The target was Immunity protein 70 from Bacillales.

Target sequence: MATGLMVDFYWYQLGTSDFVHSFFSTISYHLEKEGWGTKYPHLMKELYSGKLPLENIPKAIKEAKEVHEKLKLFSPSEVVWDIEDLSKQPPWGDDISSDIKDLSNYFVTSDGKDMFEVLFYALNEALEEKVDLKIETL

Starting minibinder sequence: DFFQRYRRILEEIYEIMREARRLVRGNPELKEIFREYFREAMILKIAIQENGGEEYLEELRELLEEMEILLALVRAVIRRR

All structures and binding outcomes described here came from computation, and none was measured.

The first candidate carried A20G in the binder's first helix and was expected to bind about as well as the starting design, which remained the running best. A20 had only grazed target F9, and glycine made no steady contact. Binder V24 also lost its packing on F9, and binder R35 its hydrogen bond to the backbone of target D8, at little apparent cost.

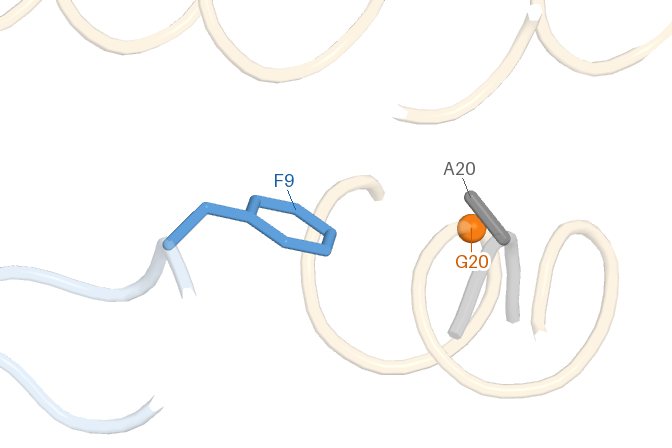
A20G beside target F9, with the old side chain in gray, the new one in orange and the target in blue. Each close-up shows one of several predicted models, with close polar atoms joined by dashes; the description keeps to bonds found in a majority of the models.

I33Q, in the second helix, left expected binding about the same and was not kept. Neither isoleucine nor glutamine held a steady contact with the target, which may be why a polar side chain was tolerated there.

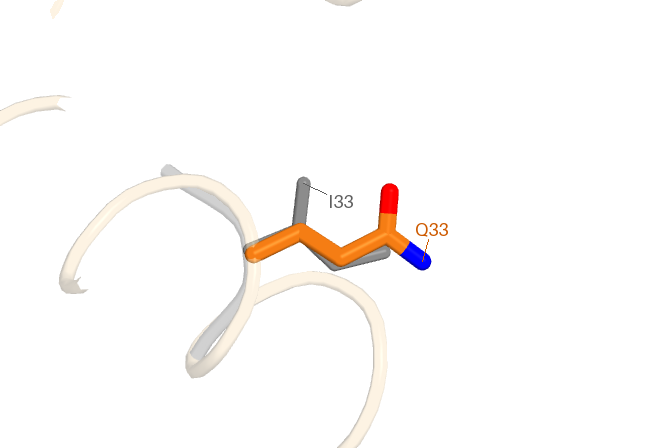
I33Q, with no target residue close enough to draw.

With R18F in the first helix, the candidate was expected to be a stronger binder and became the running best. Both residues made a backbone hydrogen bond to target Y10. The gain appeared a helical turn away, where binder Y14 now hydrogen-bonded to the backbone of target W11, so the ring may have helped indirectly.

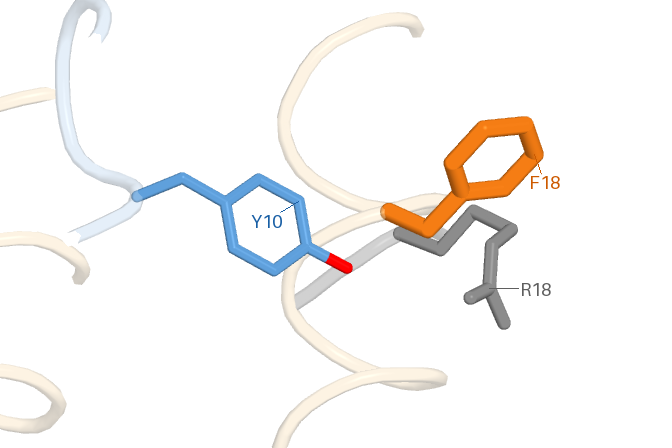
R18F with target Y10.

M17G, at the neighboring position, also gave an expected stronger binder and was carried forward. Methionine had packed against target F9 and Y10, which glycine only brushed. Binder K31 gained packing on target D8, while Y14 lost its new hydrogen bond. Removing bulk may have let the helices settle better, though the contacts did not clearly explain the gain.

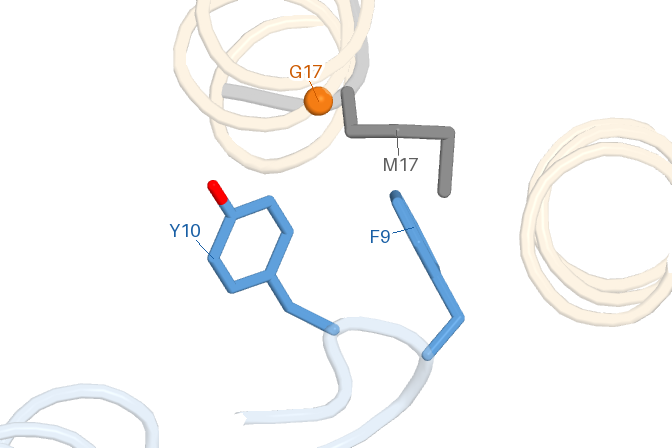
M17G with target F9 and Y10.

The next candidate paired A20H in the first helix with R35Q in the second. It was expected to be a far weaker binder and was dropped. Histidine lost the light touch on target F9. Glutamine still packed on F9 but gave up arginine's salt bridge and backbone hydrogen bond to target D8. Binder R21 also lost its contacts with target F9 and E125, and gains elsewhere, including a salt bridge from binder R25 to D8, apparently did not compensate. Either substitution could have been responsible.

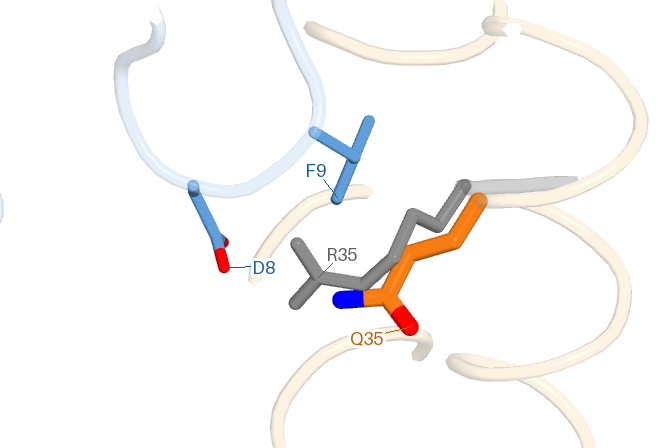
R35Q with target D8 and F9.

R21M and R22K, together in the first helix, produced an expected stronger binder and a new running best. Methionine gave up arginine's salt bridge to target E125 but lay across target V7, D8, F9 and E129. Where R22 had made no steady contact, lysine formed salt bridges with target E128 and E129, and binder F18 now packed on target Y10 and E125. The pair plausibly divided the work, with a nonpolar chain over the hydrophobic patch and a positive charge beside the acidic helix, but neither was tested alone.

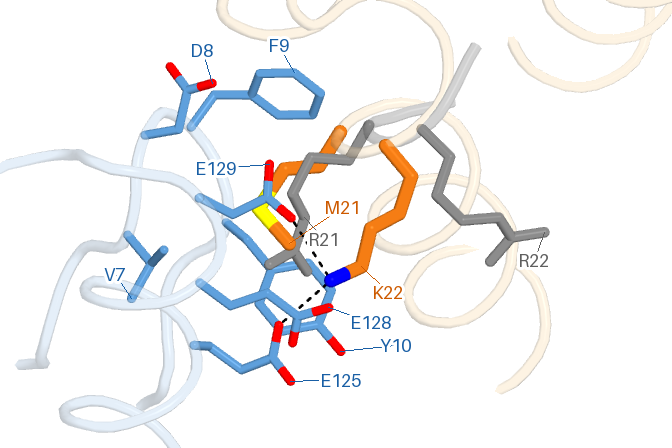
R21M and R22K with target V7, D8, F9, Y10, E125, E128 and E129.

Combining R8E in the first helix with E65R in the third gave what was expected to be a much weaker binder, so the running best stood. Neither position contacted the target steadily before or after. Binder R35 lost its hydrogen bond to the backbone of target D8, but that hardly explained so large a drop.

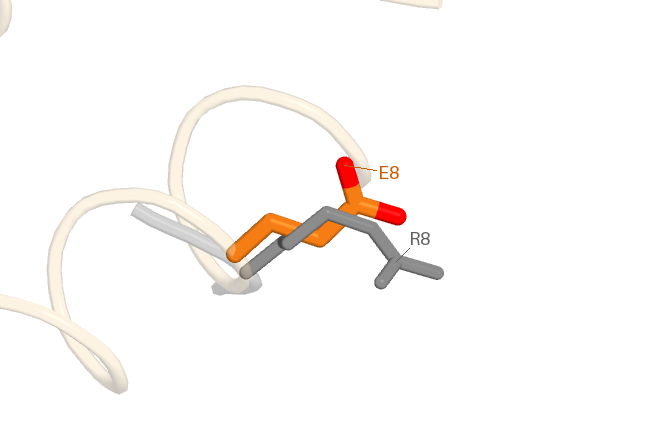
R8E, with no target residue near enough to show.

A candidate with K45Q and I46L in the second helix was expected to be a far weaker binder and was set aside. K45 had hydrogen-bonded to target Q13 and formed a salt bridge with target D111, while I46 had packed against target A2, W11 and L138. The altered binder could not be placed on the target with confidence, so its contacts were unknown. Loss of the charge, the change in side-chain branching, or both may have unsettled this end of the interface.

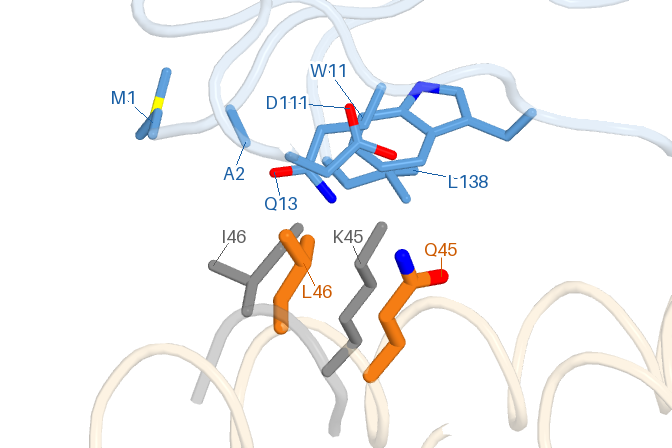
K45Q and I46L with target M1, A2, W11, Q13, D111 and L138.

Y14N, alone in the first helix, made for a much weaker expected binder and was not retained. Asparagine kept the packing on target Y10 and added a hydrogen bond to it. However, binder F18 came away from target E125, binder E50 lost its hydrogen bond to the backbone of target M1, and binder R35 switched its salt bridge from target D8 to E136. Such scattered changes suggested that the large ring had helped seat the whole binder.

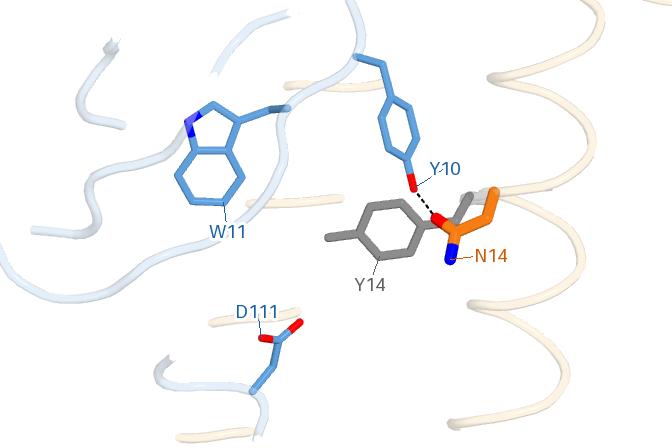
Y14N with target Y10, W11 and D111.

A20G was then tried on the current running best, with essentially no change in expected binding. Alanine and glycine both just brushed target F9, so the methyl group seemed to add little. Alanine stayed.

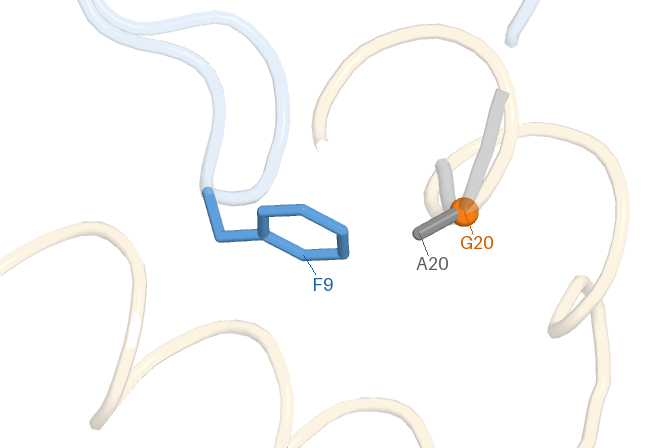
A20G with target F9.

G17A and V24E came together in the first helix. This candidate was expected to be a far weaker binder and was discarded. Alanine packed on target Y10, glutamate lost valine's slight contact with target F9, and binder E50 let go of the backbone of target M1. Renewed bulk at position 17 may have hurt, as may a negative charge near an acidic surface, but the two effects could not be separated.

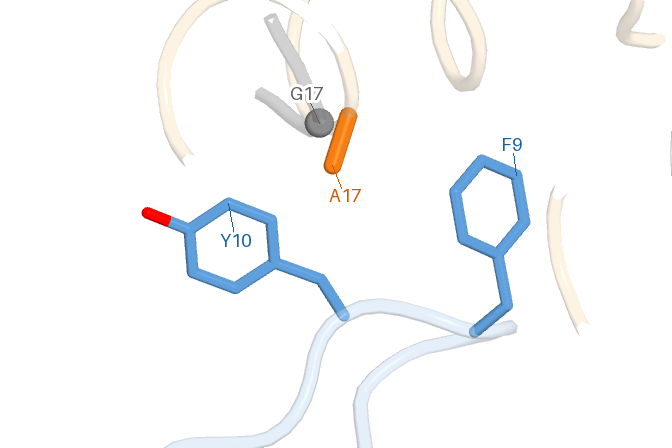
G17A with target F9 and Y10.

F3W with E19Q, both in the first helix, yielded an expected stronger binder, which became the running best. Neither position had a steady target contact in either form, although binder Y14 regained its hydrogen bond to the backbone of target W11. Removing a negative charge might have suited the acidic target, but the contacts did not single out either substitution.

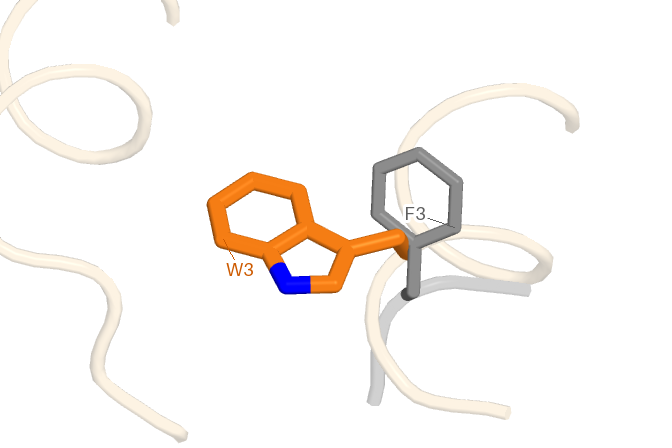
F3W, with no target residue within drawing range.

After F38Y in the second helix, the candidate was expected to be a weaker binder, and phenylalanine was kept. Both rings packed against target F9, Y10 and W11. With tyrosine, however, binder Y14 lost its contacts with Y10 and W11, and binder F18 its packing on Y10. The added hydroxyl may have disturbed a closely fitted aromatic cluster.

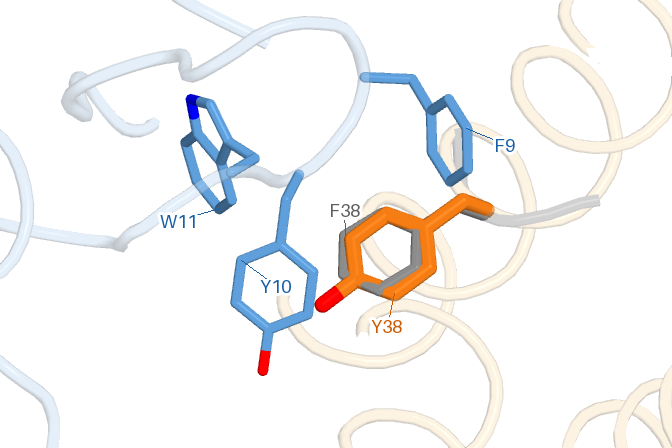
F38Y with target F9, Y10 and W11.

E36V in the second helix and V74A in the third were expected to make a stronger binder, and both entered the running best. Neither site touched the target steadily before or after. Binder K31 gained packing on target F9, but the contacts otherwise left the improvement unexplained.

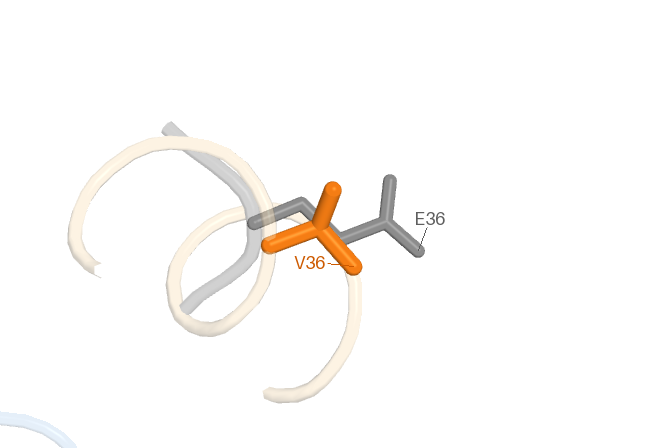
E36V, with no target residue close enough to appear.

A candidate joining F18M in the first helix to K45R in the second was expected to be a much weaker binder and was not adopted. Methionine kept the packing on target Y10 but lost target E125. Arginine preserved lysine's bonds to target Q13 and D111 and added packing on Q13, yet binder E50 lost its hydrogen bond to the backbone of target M1. Side-chain shape seemed to matter at one or both sites, even with hydrophobicity and charge conserved.

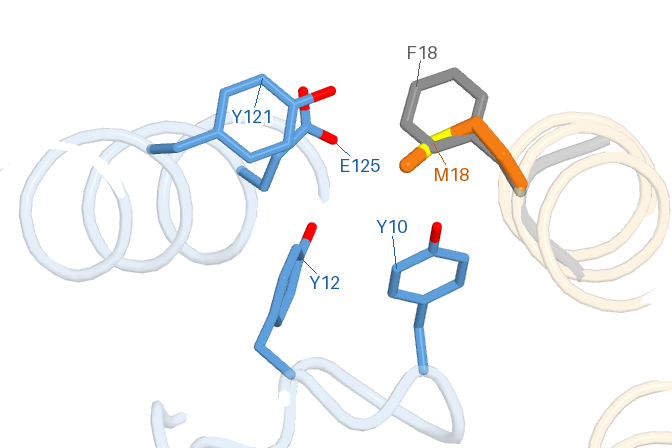
F18M with target Y10, Y12, Y121 and E125.

Y14N returned alongside Y37L in the second helix, giving an expected far weaker binder and leaving the running best in place. Asparagine packed on target Y10 but lacked tyrosine's hydrogen bond to the backbone of target W11. Binder F18, M21 and M42 lost packing on target E125, Y10 and L138, respectively. Position 37 made no steady contact either way, and the earlier result for Y14N alone suggested that it could account for the drop.

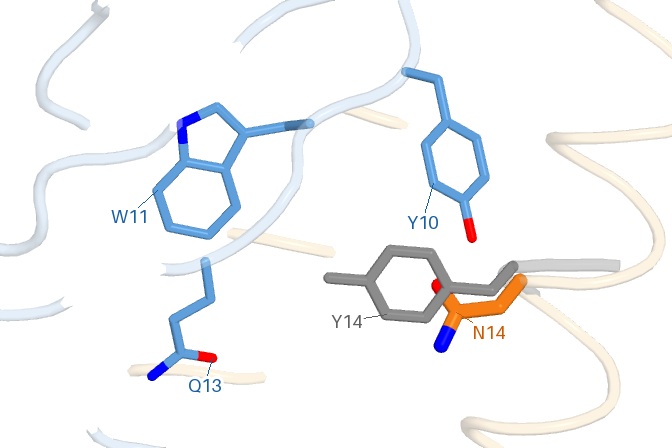
Y14N with target Y10, W11 and Q13.

The best design overall carried F3W, M17G, R18F, E19Q, R21M, R22K, E36V and V74A. It was expected to be a far stronger binder than the start, and its interface was predicted with confidence.

Final sequence: DFWQRYRRILEEIYEIGFQAMKLVRGNPELKEIFRVYFREAMILKIAIQENGGEEYLEELRELLEEMEILLALARAVIRRR

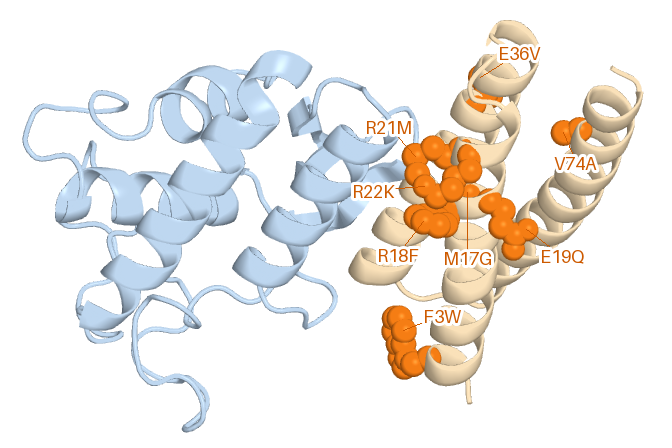
The final complex, with the target in pale blue, the binder in pale orange and side chains that differ from the start as orange spheres.

The predictions favored a binder that surrounded target F9, Y10 and W11 with aromatic and nonpolar side chains, supplied by Y14, F18 and M21 on the first helix and F34, F38, M42 and I46 on the second. Single substitutions supported tyrosine over asparagine at binder position 14, glycine over methionine at 17, phenylalanine over arginine at 18, and phenylalanine over tyrosine at 38. Position 20 accepted alanine or glycine.

Around that core, the favored design met the target's acids with positive charges: binder K22 with target E125, E128 and E129, R25 with E129, K31 with D8, and K45 with D111. Binder K45 and Q49 hydrogen-bonded to target Q13, and binder E50 to the backbone of target M1. Binder positions 25, 31, 34, 42, 49 and 50 were never varied, so their roles rested on modelled contacts alone.

The predictions argued most directly against replacing the ring at binder position 14 with a short amide or adding a hydroxyl at 38. They also disfavored A20H with R35Q, K45Q with I46L, G17A with V24E, F18M with K45R, and R8E with E65R, though only as pairs. Substitutions without steady target contacts moved expected binding in both directions, so those positions could not be assumed free to change.